# Designing a nanobody against a response regulator receiver protein

The target is a response regulator receiver protein from Roseiflexus.

Target sequence: MDDSTQSALILTVDVNKRNLALLTQVLHQAGYRTLSAATIAALDQALEEPISLALIDVSGFGADIWQRCQRFHERAIPLLVISARQSAALQQASIAYGARGVLVKPVIIRELLGLIRSLLQ

Starting nanobody, numbered sequentially along the chain: QVKLEESGGGLVQAGGSLRLSCAASGSDFRRLAMGWFRQAPGKEREFVADIFISTGFTYYADSVKGRFTIYRDNYKNTVYLQMNSLKPEDTAVYYCNAIEKDTRKNYWGQGTQVTVSS

Here is the predicted structure of the unmutated complex.
């Protein structure tokens, strides 16, 4: 059995700390390790860690979040973008910065976990 | 190659305490993220606690928050899991895990049995 997907370190990024706490609980229950960031500074610190996949809710961040998204693409770390709304501008930015997918809120936990499992394989 | 050696498991009555140790060798300790997972018979291995060695930042599963404490000793290249207020549902084999920062490779210890009697 391949234990690498169950022990993977998942970075979660969201300005809303309650959302981070809920995601952390869900991810821990699924057997993942987590690291959370609510600010760009915290995200920059987290980039020093061995992240296997990033979940980034871009809501509430300025344009600087996209520059950070590019760094995951450069490191071949799968990136999922979470957003309150689907738009052509969001789709274009996500493609340009190499996101592997976009999830529109509200996020269905079973589908999120399935997508994470698929991307870590 | 990182090698992990667990110790400190055993049999304890409910409400008791144990401290697990995981000594790491074969890599720069400060460049590891280390943690504990556990597996009860017939169940999937589950996350227990993590510590990022460089920063000292820690994370815990909800089921152990307030009862378990993970910490490091940089001089001994060792991570500890202090387990207090143990319950029968804490019975499992506990595995130390390390992720090496630069390669993202996972390394596992052989496991140590913790048995909590009612």
């Amino acid at each position: 059995m391949d234990d690498s997907t169950q022990s993977a370190l998942i970075l979660t990024v969201d300005v809303n700390k309650r959302n981070l706490a809920l995601l952390t609980q869900v991810l821990h229950q699924a057997g993942y390790r987590t690291l959370s960031a609510a600010t760009i500074a915290a995200l920059d610190q987290a980039l020093e860690e061995p992240i296997s996949l990033a979940l980034i809710d871009v809501s509430g961040f300025g344009a600087d979040i996209w520059q950070r998204c590019q760094r995951f693409h450069e490191r071949a770390i799968p990136l999922l973008v979470i957003s309150a709304r689907q738009s052509a501008a969001l789709q274009q930015a996500s493609i340009a910065y190499g996101a592997r997918g976009v999830l529109v809120k509200p996020v269905i936990i079973r589908e999120l976990l399935g997508l994470i499992r698929s991307l870590l394989q | 190659q990182v090698k992990l050696e667990e110790s400190g498991g055993g049999l304890v009555q409910a409400g008791g305490s144990l401290r697990l140790s995981c000594a790491a060798s074969g890599s720069d300790f400060r460049r590891l993220a280390m943690g504990w997972f556990r597996q009860a018979p017939g169940k999937e291995r589950e996350f227990v606690a993590d510590i990022f060695i460089s920063t000292g930042f820690t994370y815990y599963a909800d089921s152990v928050k307030g009862r378990f404490t993970i910490y490091r000793d940089n001089y001994k290249n060792t991570v500890y899991l202090q387990m207090n207020s143990l319950k029968p549902e804490d019975t499992a084999v506990y595995y130390c895990n390390a992720i090496e920062k630069d390669t993202r490779k996972n390394y596992w210890g052989q496991g140590t049995q913790v048995t909590v009697s009612s």

All structures and binding outcomes here are computed predictions, not measurements.

## CDR2 and CDR3 contacts

Does binding survive Y59F intact?

Prediction: No, it weakens relative to the starting design, our reference until another improves on it. In CDR2, the binder's Y59 rests against target H28 and L35 and hydrogen-bonds to the backbone of target S36. Phenylalanine lacks the hydroxyl and keeps only the L35 contact, suggesting that the hydrogen bond helps seat the ring.

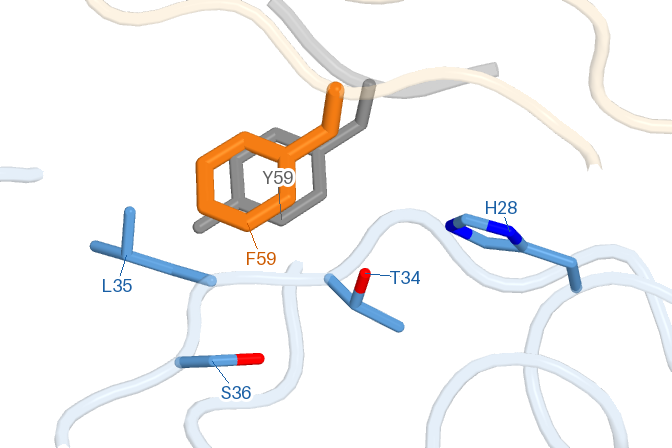
Y59F beside target H28, L35 and S36, with the old side chain gray, the new one orange and target residues blue. Throughout, dashed lines are the polar contacts of just the one model drawn; the text counts only contacts that most of the models share.

If I may ask, does A98D loosen the binder's hold on the target?

Prediction: Yes, greatly. The binder's A98, in CDR3, has no steady target contact, yet with aspartate there the complex cannot be modelled reliably. Contacts do not explain this; perhaps the charge disturbs the base of the loop.

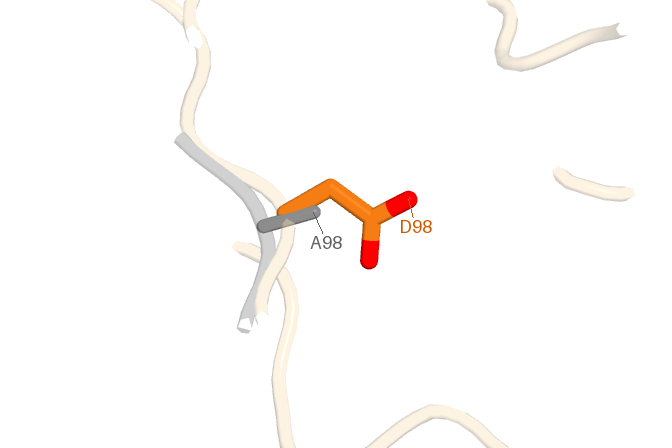
A98D laid onto the reference pose, with no target residue near enough to draw.

Does the A33P+K101I+R104H design outperform the reference at binding?

Prediction: No, it falls far short. In the reference, the backbone of binder A33, in CDR1, hydrogen-bonds to target R33. Binder K101 and R104 lie against target P50, with R104 also reaching target I77 and the I51 backbone. The variant finds no convincing position. Proline removes a backbone hydrogen-bond donor and histidine lacks arginine's reach, but no single edit can be blamed.

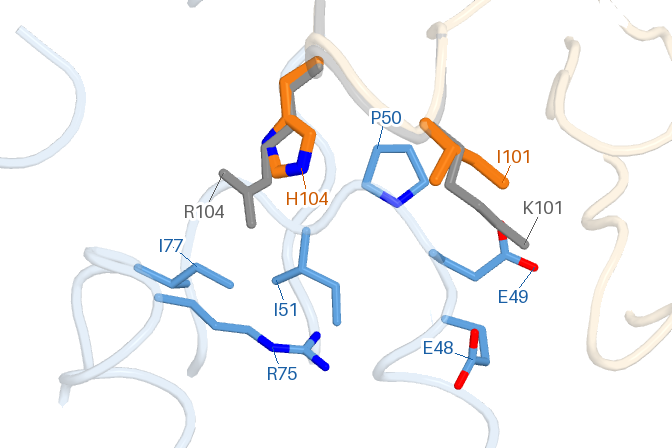
R104H and K101I near target E49, P50, I51 and I77.

What is the effect of F52L+I99E on binding?

Prediction: Negative, and strongly so. Binder F52 in CDR2 covers target L9, L35 and E49, while binder I99 in CDR3 sits against target R33 and P50. With both edited, the binder's placement becomes uncertain. Glutamate may be costly to bury where isoleucine fits, although this design cannot separate the edits.

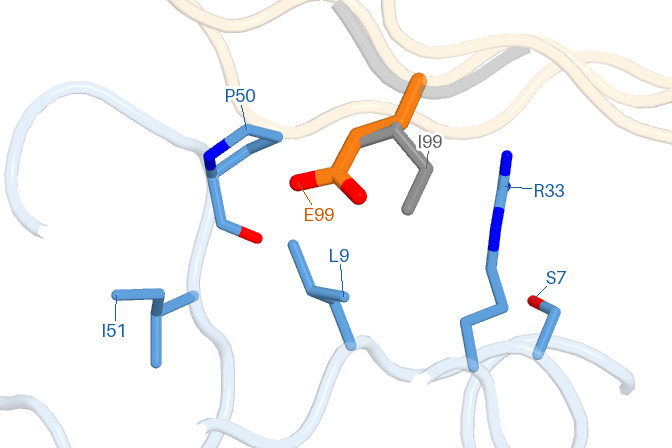
I99E laid onto the reference pose, near target L9, R33 and P50.

## The target's R33 and its surroundings

What consequence does N97K have for binding?

Prediction: Binding becomes much weaker. The binder's N97, at the start of CDR3, hydrogen-bonds to target R33, and lysine leaves no dependable model of the complex. A long, positive side chain probably crowds and repels that arginine.

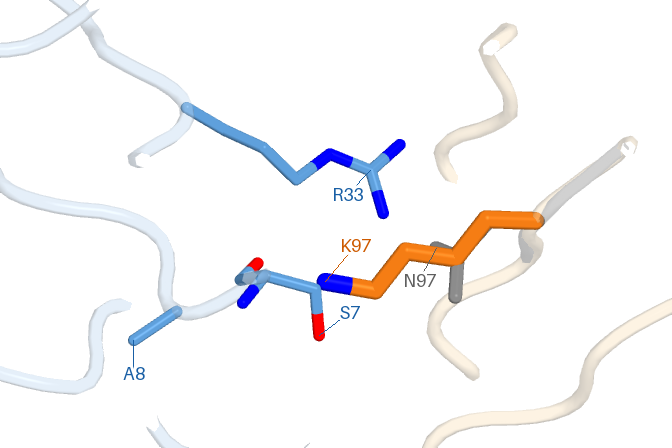
N97K laid onto the reference pose, beside target S7, A8 and R33.

Does binding come through M34D intact?

Prediction: No, it weakens sharply. The binder's M34, in CDR1, only grazes target R33, yet the aspartate variant has no clear docking position. This residue usually points into a nanobody's core, so a buried charge may unsettle the fold beneath the interface.

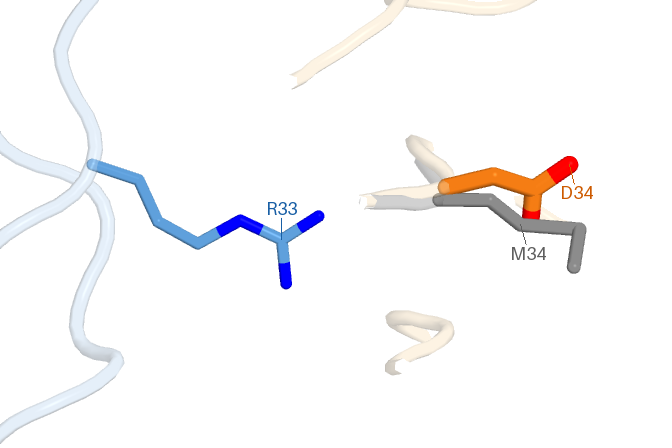
M34D laid onto the reference pose, near target R33.

May I ask whether Y59W reduces the binder's hold?

Prediction: Yes, the hold is much reduced. The binder's tyrosine fits against target H28 and L35 while bonding to the S36 backbone; with tryptophan, no trustworthy arrangement emerges. Like phenylalanine, it lacks the hydroxyl, and its larger ring may also fit poorly.

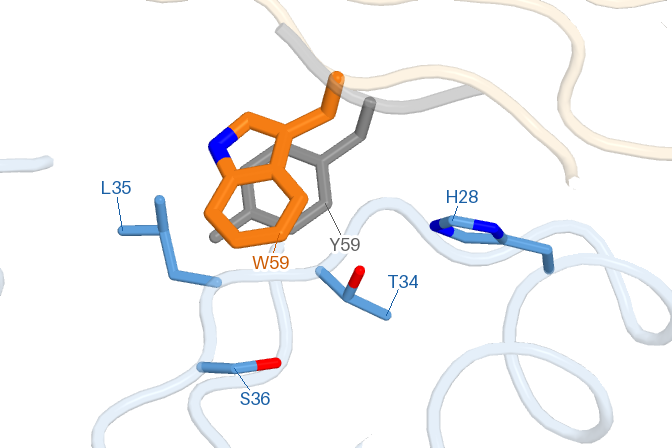
Y59W beside target H28, L35 and S36.

Does the K101Y design bind better than the reference?

Prediction: No, they perform alike. Tyrosine keeps the lysine's contact with target P50 and adds packing and a hydrogen bond to target E49, while binder A33 also meets P50. The added contacts bring no clear predicted gain, so the reference keeps K101.

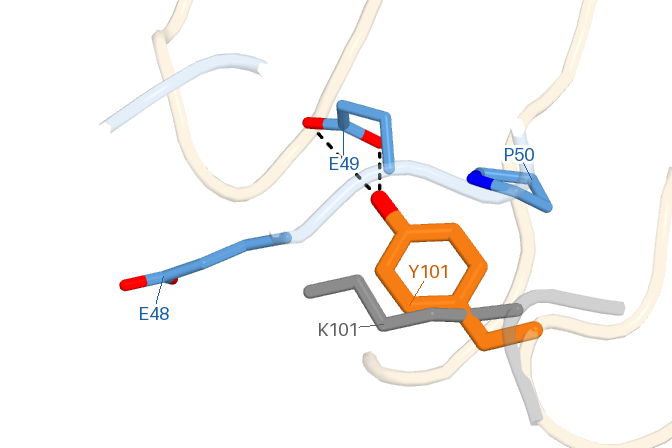
K101Y beside target E48, E49 and P50.

How does D50V affect binding?

Prediction: Negatively, by a wide margin. The binder's D50, in CDR2, lies against target R33 and forms a salt bridge with it. Valine cannot pair with that charge, and the variant cannot be placed with confidence. The arginine likely needs an acidic partner when the binder covers it.

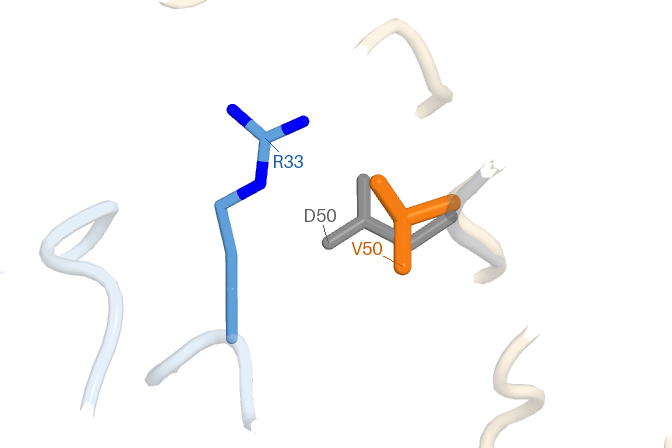
D50V laid onto the reference pose, beside target R33.

What does M34I+F52L do to binding?

Prediction: Binding becomes stronger, and this design becomes the reference. Binder I34, like the methionine, only brushes target R33. Binder L52 keeps target L35 and E49 but gives up L9. Nearby, the backbones of binder I53 and S54 gain hydrogen bonds to E49, binder A33 meets target P50, and binder D50 loses its packing against R33.

The smaller leucine may let CDR2 settle closer, or isoleucine may suit the core; neither edit is isolated. Since leucine is tolerated here, I99E looks the likelier culprit in F52L+I99E.

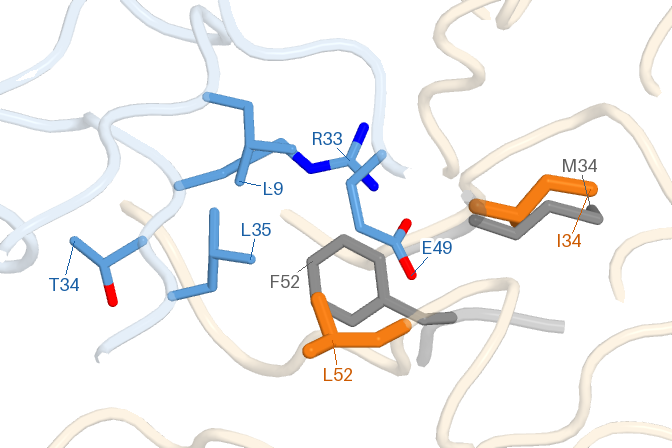
F52L and M34I near target L9, R33, L35 and E49.

## CDR3 and the edges of the site

Does binding survive N97L+R104G intact?

Prediction: No, it falls far below the new reference. Binder N97 hydrogen-bonds to target R33 through both side chain and backbone. Binder R104 lies along target P50 and I77 and bonds to the backbones of target I51 and R75. Neither leucine nor glycine offers side-chain hydrogen bonds, which may be why no reliable complex appears, though either edit could be responsible.

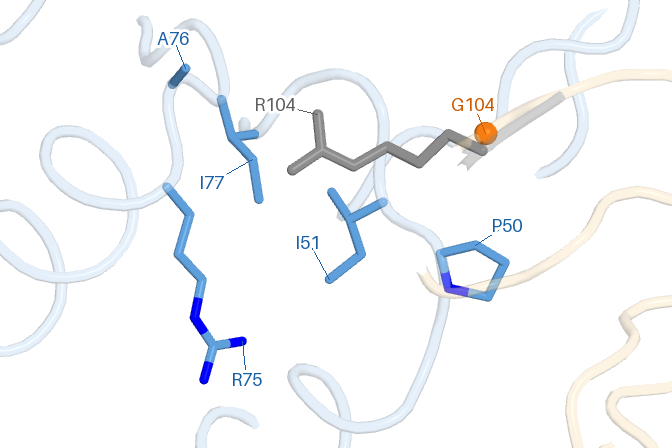
R104G laid onto the reference pose, near target P50, I51, R75 and I77.

If you don't mind the question, does N106H reduce the hold on the target?

Prediction: No, the hold becomes firmer, and H106 joins the reference. In CDR3, binder N106 touches target S7; histidine keeps that contact, hydrogen-bonds to S7 and reaches target S4. Binder N97 also gains a hydrogen bond to S7 while losing its backbone bond to target R33. A polar ring seems to suit these small helical serines, covering more surface while still bonding.

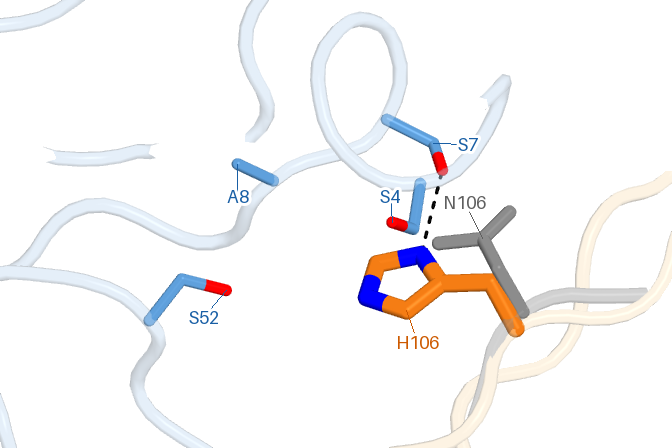
N106H beside target S4, S7 and A8.

Does G35S+S54L+R104Y outperform the reference at binding?

Prediction: No, it underperforms badly. Binder G35, in CDR1, is at the edge of contact with target R33, and binder S54 hydrogen-bonds to target E49. Binder R104 spans target P50 and I77 and bonds to the R75 backbone. The variant has no credible bound position. Crowding near R33 and lost polar contacts are both plausible causes.

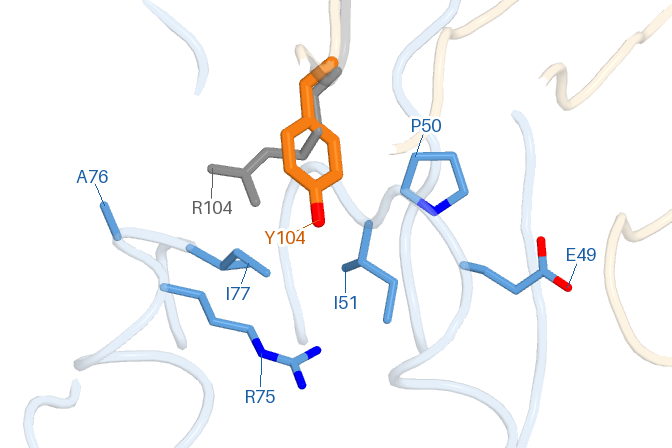
R104Y laid onto the reference pose, near target P50, R75 and I77.

## The loops around the target's L35 and P50

What is the effect of A33I+L52F+F57K on binding?

Prediction: Positive, and all three edits enter the reference. Binder I33 keeps alanine's backbone bond to target R33 and its contact with target P50. The restored binder F52 regains target L9 alongside L35 and E49. In CDR2, binder K57 just reaches target S36, where F57 has no steady contact.

Elsewhere, binder K101 gains packing and a salt bridge with target E49, while binder I53 and S54 lose their backbone bonds to it and I53 leaves P50. Fuller hydrophobic coverage and the new charge pair may outweigh those losses, but the credit belongs to the edits as a set.

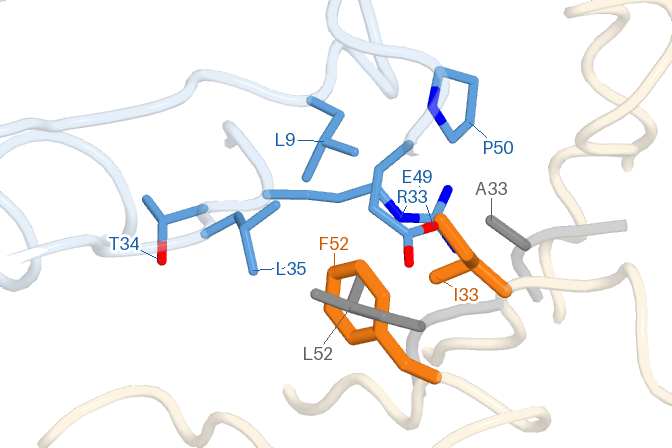
L52F and A33I near target L9, R33, L35, E49 and P50.

What consequence does K105R have for binding?

Prediction: Essentially none, and the reference keeps K105. Neither lysine nor arginine at this CDR3 position makes lasting contact with the target, and the charge stays the same.

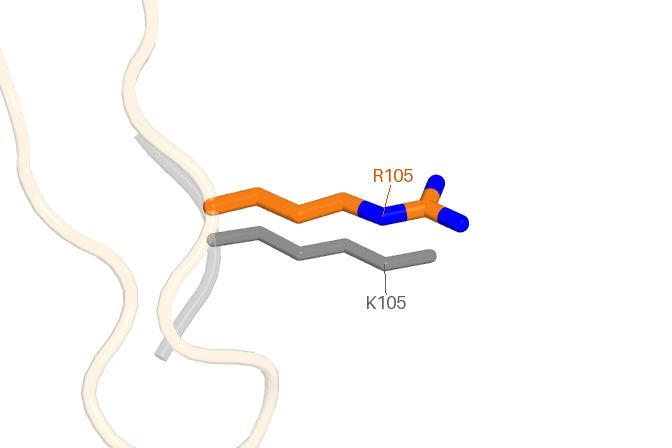
K105R, with no target residue near enough to draw.

Does binding remain intact after I34V+F52E+S54N?

Prediction: No, it weakens greatly. Binder I34 and S54 only skim target R33 and E49, respectively, whereas binder F52 covers target L9, L35 and E49. The edited binder finds no well-defined position. Glutamate facing leucines and another acid is a chemically poor match, though the other edits may contribute.

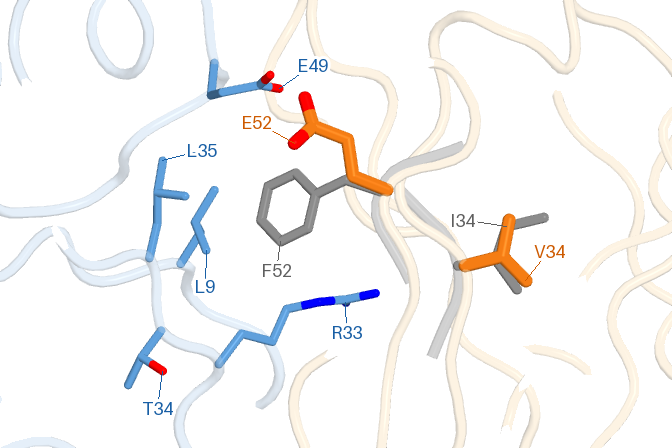
F52E and I34V laid onto the reference pose, near target L9, R33, L35 and E49.

Might I ask whether G35M+Y59G loosens the hold?

Prediction: Yes, severely. In the reference, binder G35 scarcely meets target R33, while binder Y59 rests on target L35 and bonds to the S36 backbone. The variant yields no reliable complex. Methionine adds bulk where there may be little room, and glycine removes both ring and hydroxyl; either could account for the result.

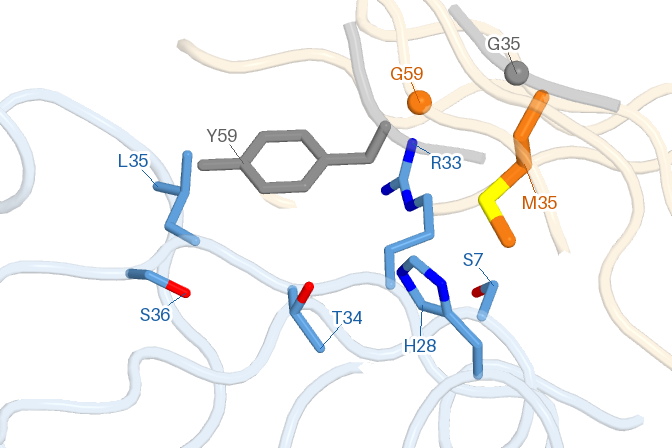
Y59G and G35M near target H28, R33, L35 and S36.

## The whole interface

The best design overall carries A33I+M34I+F57K+N106H, with F52 restored, and is predicted to bind far better than the start, through a confidently modelled interface.

Final sequence: QVKLEESGGGLVQAGGSLRLSCAASGSDFRRLIIGWFRQAPGKEREFVADIFISTGKTYYADSVKGRFTIYRDNYKNTVYLQMNSLKPEDTAVYYCNAIEKDTRKHYWGQGTQVTVSS

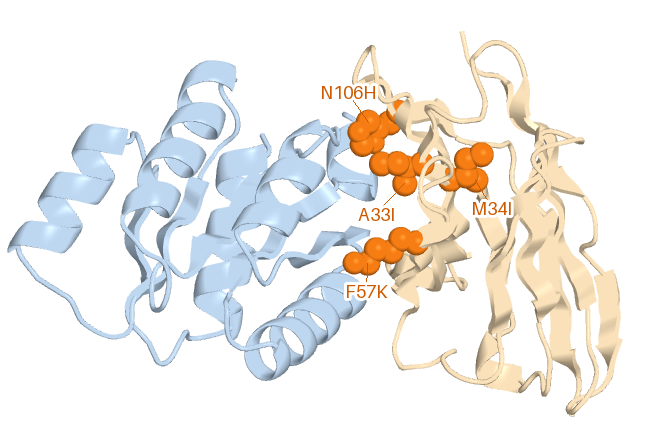
The final complex, with the target pale blue, the binder pale orange and side chains that differ from the start as orange spheres.

So what does this target want from a binder? The predictions favor surrounding its R33 with an acid at binder position 50, a small neutral hydrogen-bonding side chain at 97, a hydrophobic one at 99 and a backbone free to bond at 33. They favor a hydrophobic residue at binder position 52 over target L35, and tyrosine at 59, whose hydroxyl reaches the target's S36 backbone.

At the edges, they favor binder H106 against target S4 and S7, and retain binder R104 along target P50, although R104 is only ever edited alongside other residues. Binder position 101 accepts lysine or tyrosine. The binder's framework residues F37, F47, Y60, D62 and W108 complete the interface but go untested.

The predictions argue against a positive charge at binder position 97, removing the acid at 50, replacing Y59, and aspartate at 34 or 98, even though those two positions hardly meet the target. With less certainty, because the edits come in combinations, they also disfavor acids at binder positions 52 and 99 and anything larger than glycine at 35.